# Fitting a nanobody to a helical face of a DUF6415 protein

The helical face of this target, a DUF6415 family natural product biosynthesis protein from Streptomyces, poses a mixed chemical problem. Leucines, alanines and tyrosines lie among arginines, so a binder has to cover nonpolar surface right beside charged groups that are costly to remove from water. Everything said here about structures and outcomes comes from computational prediction, with nothing measured.

Target sequence: MSARETDTTAQPDSLTELIEEGLAAAGILPTHHRVDQLDKQLRVEMDRLLPVVQAQADRLNKGTPDWYLQQRVIDSARRTLQDGPGDGLRSAAMQVRELALQCAALARYADLPGDSQ

Starting nanobody (VHH): EVQLVESGGGLVQPGGSLRLSCAASGRTFSIIYMAWFRQAPGQEREFVAGIDVSDGSTLYADSVRGRFTNSRDNSKNTLYLQMNSLRAEDTAVYYCAALAYDSSRRRPILGLKDYWGQGTLVTVSS

Structure prediction before any mutation:
Amino acid sequence: MSARETDTTAQPDSLTELIEEGLAAAGILPTHHRVDQLDKQLRVEMDRLLPVVQAQADRLNKGTPDWYLQQRVIDSARRTLQDGPGDGLRSAAMQVRELALQCAALARYADLPGDSQ
Amino acid sequence: EVQLVESGGGLVQPGGSLRLSCAASGRTFSIIYMAWFRQAPGQEREFVAGIDVSDGSTLYADSVRGRFTNSRDNSKNTLYLQMNSLRAEDTAVYYCAALAYDSSRRRPILGLKDYWGQGTLVTVSS
Repeated sequence: MSARETDTTAQPDSLTELIEEGLAAAGILPTHHRVDQLDKQLRVEMDRLLPVVQAQADRLNKGTPDWYLQQRVIDSARRTLQDGPGDGLRSAAMQVRELALQCAALARYADLPGDSQ
Repeated sequence: EVQLVESGGGLVQPGGSLRLSCAASGRTFSIIYMAWFRQAPGQEREFVAGIDVSDGSTLYADSVRGRFTNSRDNSKNTLYLQMNSLRAEDTAVYYCAALAYDSSRRRPILGLKDYWGQGTLVTVSS
């Protein structure tokens, strides 16, 4: 199993930095070009993380806290991914912030199978 | 940090009702979802009902569907669980949980985690 999927002691620095920049985008607005880059990069990471968290959730007993917490994050992330980028710089930056939140939630569960971490 | 405080538990007869509250407090935080779980003695904690803060959607465990209603007071960051037609098997400690973060931090992802209350006991007994 790769370090990205199951290693609860490692997290890529580049993913953490991407998420933090995305969370900050609605404050001091980045350039339109940077907002577009963040949007695309966050969607790529969410597409990578979703099957990891889904596979992990599928192995849990339905109805347990770990199952529901992970399934809620999965469902929310899928809904957010169905939305396109917003129009205008501020709207697009708010969408990037939302993507960053969902990506952070996915990354949290991908690194923390249950309460072991 | 976010603090979750449950209240409203107690002793009730079968067929009775209770309303649980979960108050979320703390400085600047943002909640992504909130849910109720319960744990009977000697058993694993199990999901009861949840609400997604972003779109208000709710989900119920099959064992409580039609008897329990989950709702949220947006102005007070308070989650409610109305429990009707209570049964002995509903006896448990009920826990509130939330996925939340502190929006005032420079690095808000450091505060993104699952928060749990300390629980409120519900006893359904003749």

Numbering runs sequentially along each chain and follows no antibody scheme. At the start, the binder's framework residues F37, R45, F47 and W116 cover target P65, Y68 and L69. Among the binding loops, CDR1 lays Y33 against target L69 and R72, CDR2 brings aspartates to target R72 and R79, and CDR3 reaches target I19, E20 and the helix running from L101 to Y109. Each step mutates the parent sequence, meaning the best design so far, and is compared with it.

## The loops facing the target's arginines

Step 1 makes D114Y in CDR3, and the variant scores below the parent sequence. The binder's D114 forms a salt bridge with target R108 and both hydrogen-bonds to and rests against target Y109. Tyrosine removes the charge and adds bulk, a plausible cause, although the variant has no reliable pose to inspect. D114 stays.

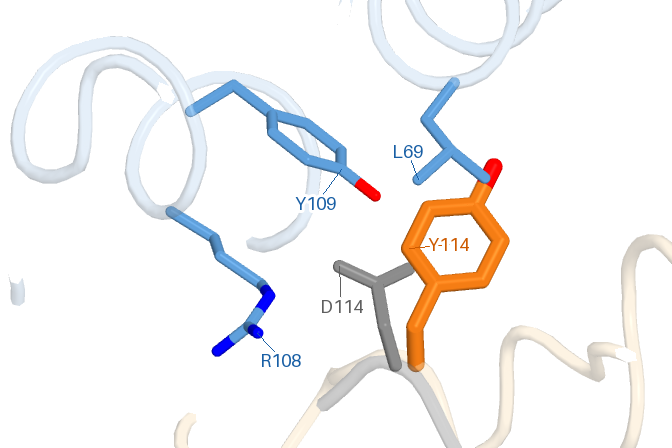
D114Y laid onto the earlier pose beside target L69, R108 and Y109, with the old side chain gray, the new one orange and target residues blue. Each close-up shows one of several predicted models, with close polar atoms joined by dashes; the text counts only contacts that most of the models share.

Step 2 combines D52M and L59S in CDR2 with L112A in CDR3, and it ranks worse. In the parent sequence, D52 pairs with target R72 and R79, L59 lies against target Y68, and L112 meets target A104 while its backbone hydrogen-bonds to target R108. The mutations remove a charge and shorten both leucines. The model cannot place this variant confidently, and none of the three is kept.

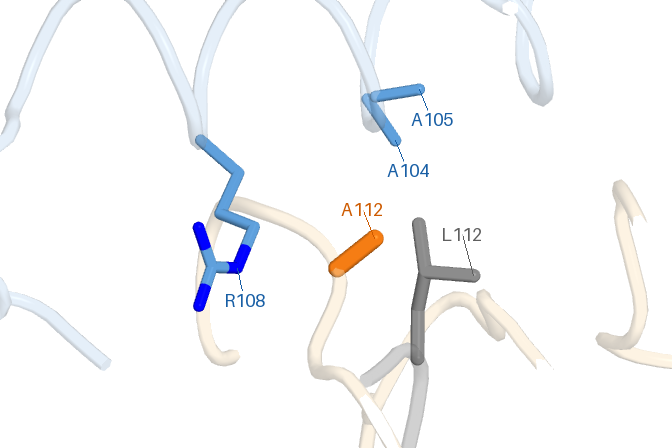
L112A with target A104, A105 and R108.

Step 3, S57I in CDR2 with P108Q and D114N in CDR3, is predicted to be harmful. Beforehand, binder S57 hydrogen-bonds to target R72, and binder P108 only grazes target L23. Asparagine resembles D114 in shape but cannot form its salt bridge to target R108. Lost polar pairing may be responsible, but the pose is again uncertain. The starting design remains the parent sequence.

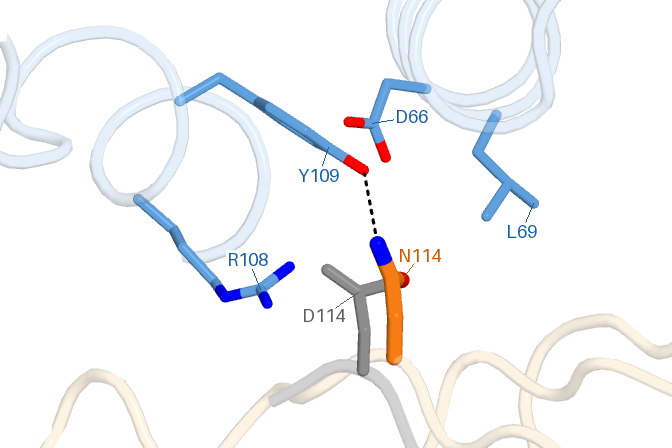
D114N with target D66, L69, R108 and Y109.

## The helix around target L101

Step 4 introduces I32L in CDR1, S54W in CDR2 and L110G in CDR3, and it scores far above the parent sequence. None of the old side chains holds a steady contact. Now L32 rests on target L101 and the broad ring of W54 lies against target E98, while G110 makes no lasting contact. Binder S30 also gains a hydrogen bond to target R97, and binder P108 settles on target T16 and I19, though binder I109 leaves target A104. Wider coverage probably explains the gain, but no single mutation can take the credit. All three carry forward.

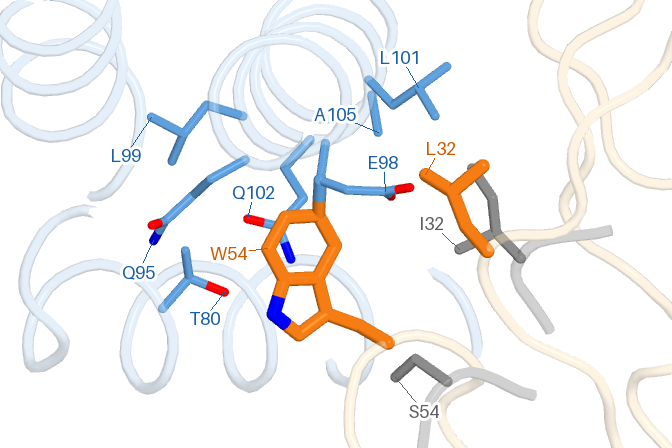
S54W and I32L with target residues including Q95, E98, L101 and Q102.

Step 5, L112I in CDR3, ranks better and joins the parent sequence. The leucine by now sits against target A105 and R108, with a backbone hydrogen bond to the latter. Isoleucine keeps all of this and adds target A104, while binder W54 gains target L101. Branching closer to the backbone seems to suit the shallow surface that these alanines offer.

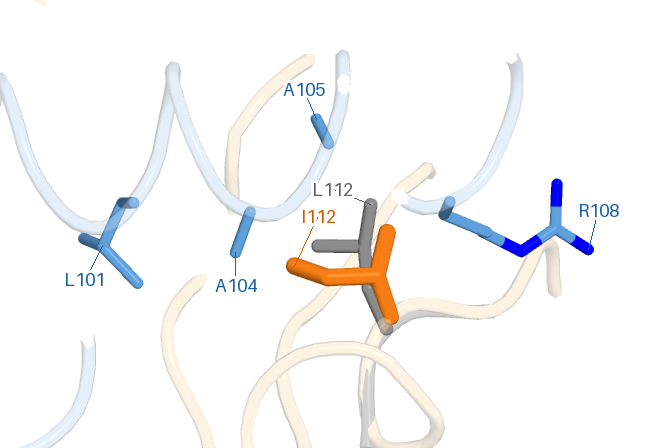
L112I with target L101, A104, A105 and R108.

## The helix carrying target R72 and R79

With D52I in CDR2, step 6 is less likely to bind, by the model. In the current parent sequence, D52 hydrogen-bonds to target S76 and forms a salt bridge with target R79. Isoleucine merely leans on target R72, and binder F37 and D114 lose their contacts with target Y68 and L69, respectively. Nonpolar contact appears to be a poor substitute for the carboxylate, so D52 stays.

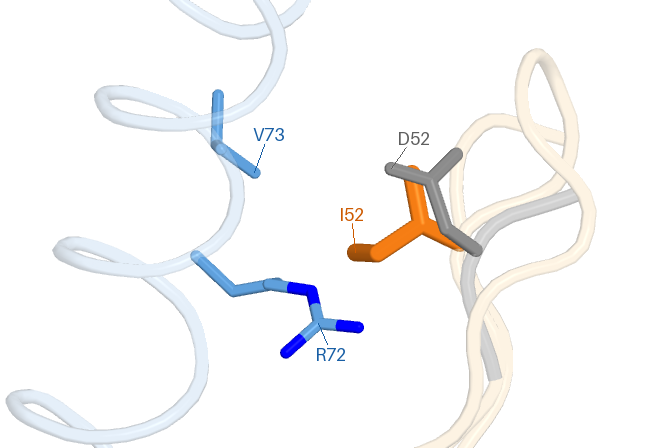
D52I beside target R72 and V73, with the old binder laid onto the new pose.

Step 7 pairs Y33R in CDR1 with D114F in CDR3 and ranks far worse. Binder Y33 lies across target L69 and R72 and hydrogen-bonds to R72; arginine offers only a hydrogen bond to target S76 and brings positive charge to an already positive patch. F114 touches target L69 and Y109 but gives up the salt bridge to target R108. Either change could be costly, and both are dropped.

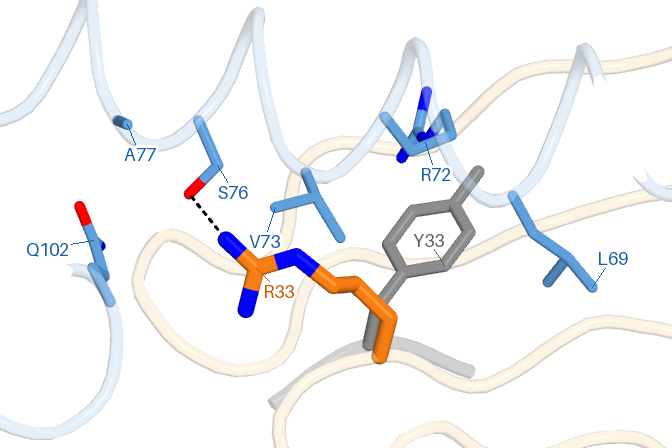
Y33R with target residues including L69, R72, V73 and S76.

Step 8 makes S30Q and Y33Q in CDR1 and Y101V in CDR3, scoring far below the parent sequence. Q30 preserves the hydrogen bond to target R97 and adds contact with target L101. However, Q33 retains only packing against target R72, and V101 hardly reaches target L101, where tyrosine covers both that residue and target L23. Binder P108 also trades target T16 for L23. Losing two aromatic rings is the likeliest cost, and the set is discarded.

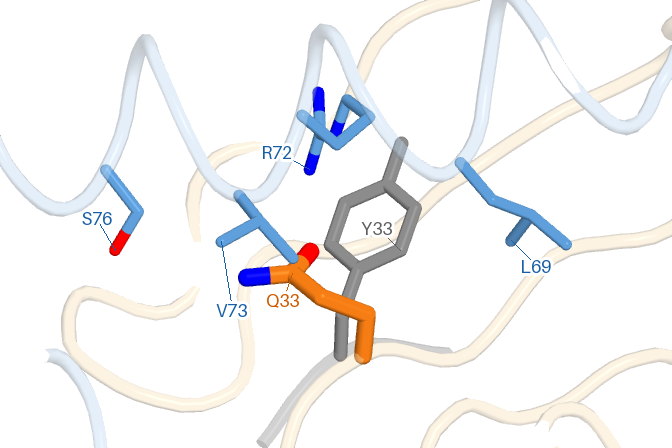
Y33Q with target L69, R72, V73 and S76.

## The nonpolar surface across the helices

Step 9, with L32H in CDR1, D55E in CDR2 and I109E in CDR3, is predicted to be very harmful. E55 keeps the salt bridge to target R79. In contrast, H32 loses leucine's contact with target L101, and E109 abandons isoleucine's seat on target I19, A107 and R108. The pose shifts, and binder S30 and D52 lose their hydrogen bonds. Placing polar groups on nonpolar surface is a likely cause. Nothing carries forward.

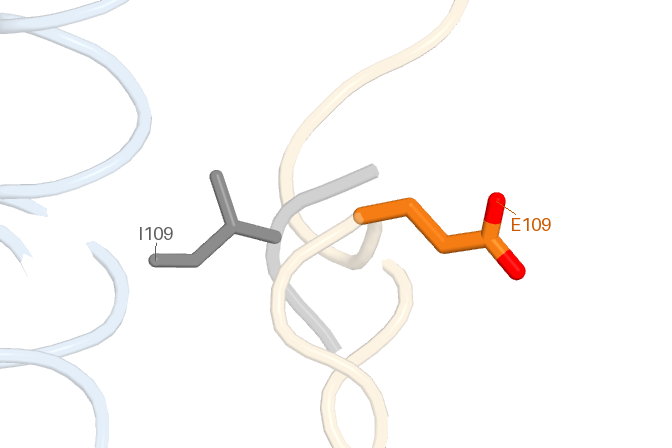
I109E, with the old binder laid onto the new pose and no target residue close enough to draw.

Step 10 makes L99F in CDR3, which ranks far worse. The binder's leucine contacts target Y109, whereas phenylalanine meets target Y68 and L69 in a shifted pose. New contacts form around target G63 and Y68, but binder S30, R45 and W54 lose their holds on target R97, P65 and L101, respectively. The ring may be too large for the original arrangement, and it is not kept.

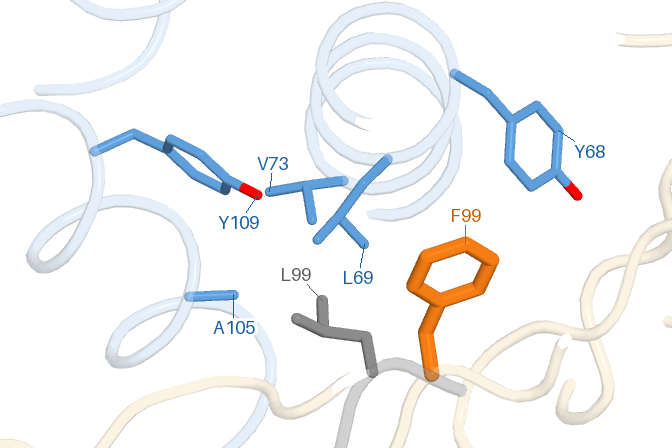
L99F with target Y68, L69, V73, A105 and Y109.

L32Q in CDR1, step 11, leaves the design far less likely to bind, by the model. Where leucine sits against target L101, glutamine only brushes target L101, Q102 and A105. The binder moves, its S30 parting from target R97 and its P108 from target T16 and I19. This single mutation suggests that L32 helps position the wider interface, and the leucine stays.

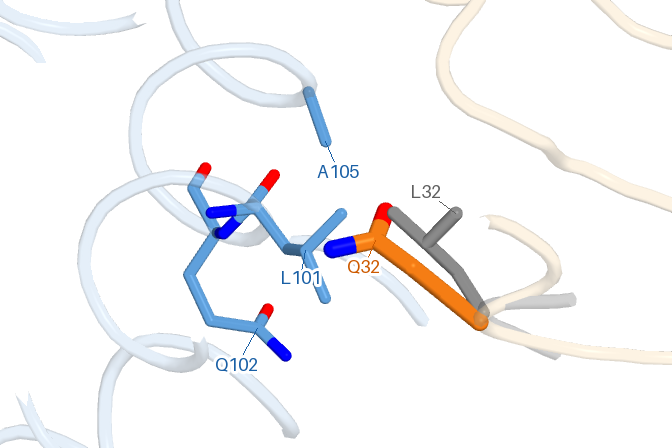
L32Q with target L101, Q102 and A105.

Step 12 combines Y33F in CDR1 with L99N in CDR3 and scores above the parent sequence. Without the hydroxyl, F33 loses the hydrogen bond to target R72, but it still covers target L69 and R72 and now reaches V73. N99 exchanges leucine's packing on target Y109 for glancing contact with target V73, A105 and Y109. Binder F37 gains target L69, W54 moves from target L101 to M94 and Q95, and binder L59 leaves target Y68. A better seated ring or less crowding at binder position 99 could explain the result. Both mutations carry forward.

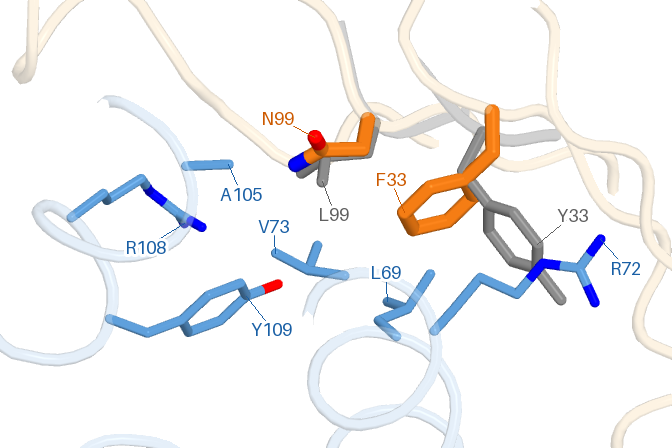
Y33F and L99N with target L69, R72, V73, A105, R108 and Y109.

In step 13, L32F in CDR1 scores far below the new parent sequence. Phenylalanine loses the contact with target L101 and only skims target A105. Binder W54 slips from target M94 and Q95 back to L101, and contacts gained by binder S57 and L59 do not rescue the design. Position 32 apparently needs a particular shape as well as nonpolar character, so L32 is retained.

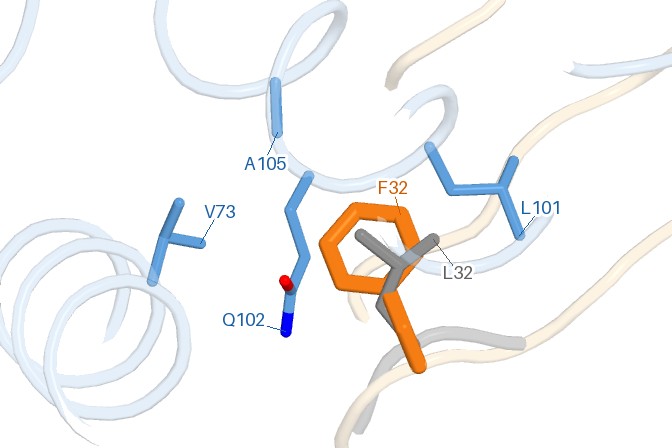
L32F with target V73, L101, Q102 and A105.

## The rim and the charged contacts

Step 14 makes I51D in CDR2 and R107D in CDR3, and it ranks worse. Binder position 51 scarcely meets target R72 before or after, position 107 loses a faint contact with target Q117, and binder W54 comes away from target M94. These small changes do not clearly explain the outcome. The parent sequence stands.

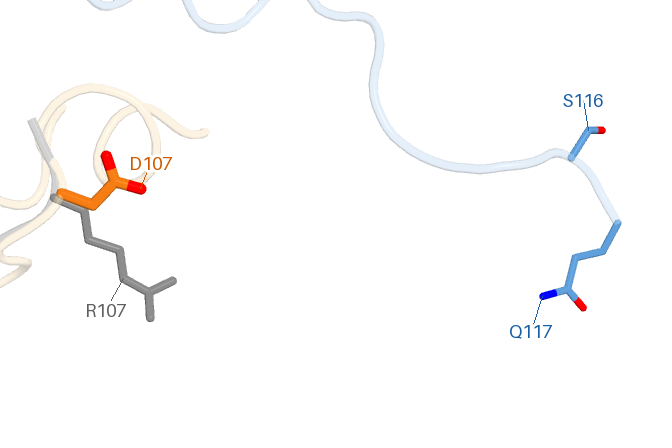
R107D with target S116 and Q117.

Step 15, D52L in CDR2 with Y101G and D114N in CDR3, is predicted to be strongly harmful. In the parent sequence, D52 engages target R72, S76 and R79, Y101 covers target L23 and L101, and D114 meets target L69, R108 and Y109. The variant yields no trustworthy pose and is discarded. Removing two charges and a ring together probably takes away too much support.

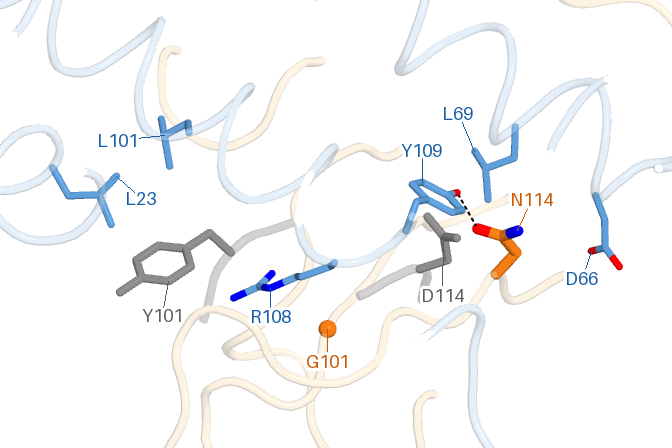
D114N and Y101G with target residues including L23, L69, L101, R108 and Y109.

Step 16 makes D52E in CDR2, which scores below the parent sequence. Glutamate keeps the hydrogen bond to target S76 but loses aspartate's salt bridges to target R72 and R79. Binder S57 also loses its backbone hydrogen bond to target R72, which binder L59 now touches. Since the charge is unchanged, the extra methylene probably misplaces the carboxylate. D52 stays.

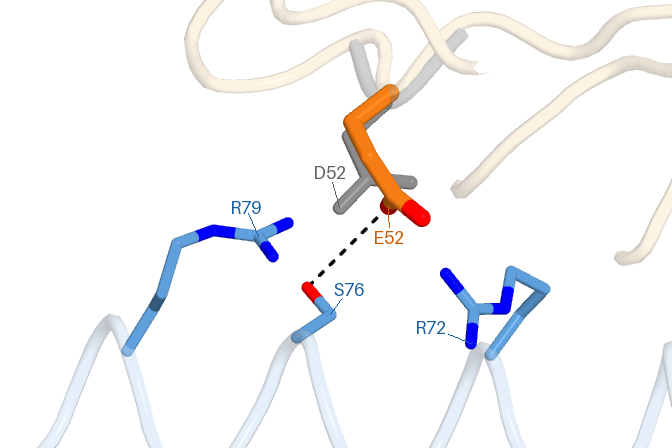
D52E with target R72, S76 and R79.

## The whole interface

The best design comes from step 12 and carries I32L, Y33F, S54W, L99N, L110G and L112I. It ranks far better than the start, and its interface is predicted with confidence.

Final sequence: EVQLVESGGGLVQPGGSLRLSCAASGRTFSILFMAWFRQAPGQEREFVAGIDVWDGSTLYADSVRGRFTNSRDNSKNTLYLQMNSLRAEDTAVYYCAANAYDSSRRRPIGGIKDYWGQGTLVTVSS

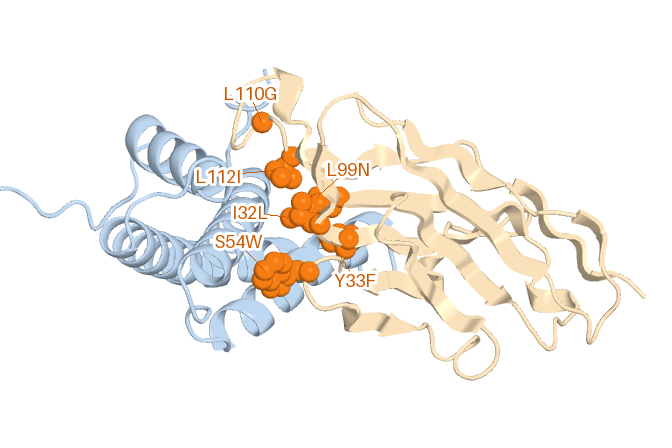
The final complex, with the target pale blue, the binder pale orange and side chains that differ from the start as orange spheres.

The predictions favor a binder that meets the target's arginines with well placed carboxylates: D52 for target R72 and R79, D55 for target R79, and D114 for target R108. Every variant that replaces D52 or D114 ranks worse, even with glutamate at 52.

On the nonpolar surface, they favor leucine at binder position 32 against target L101, and isoleucine at 112 over target A104 and A105. Combined mutations give less direct support to F33 on target L69, R72 and V73, W54 on target M94, Q95 and E98, Y101 on target L23 and L101, and I109 on target I19, A107 and R108. The unmutated framework continues to cover target P65, Y68 and L69.

By the model, the things to avoid are polar or aromatic side chains at binder position 32, a bulky ring at 99, loss of the aspartates at 52 and 114, and probably loss of the rings at 33 and 101.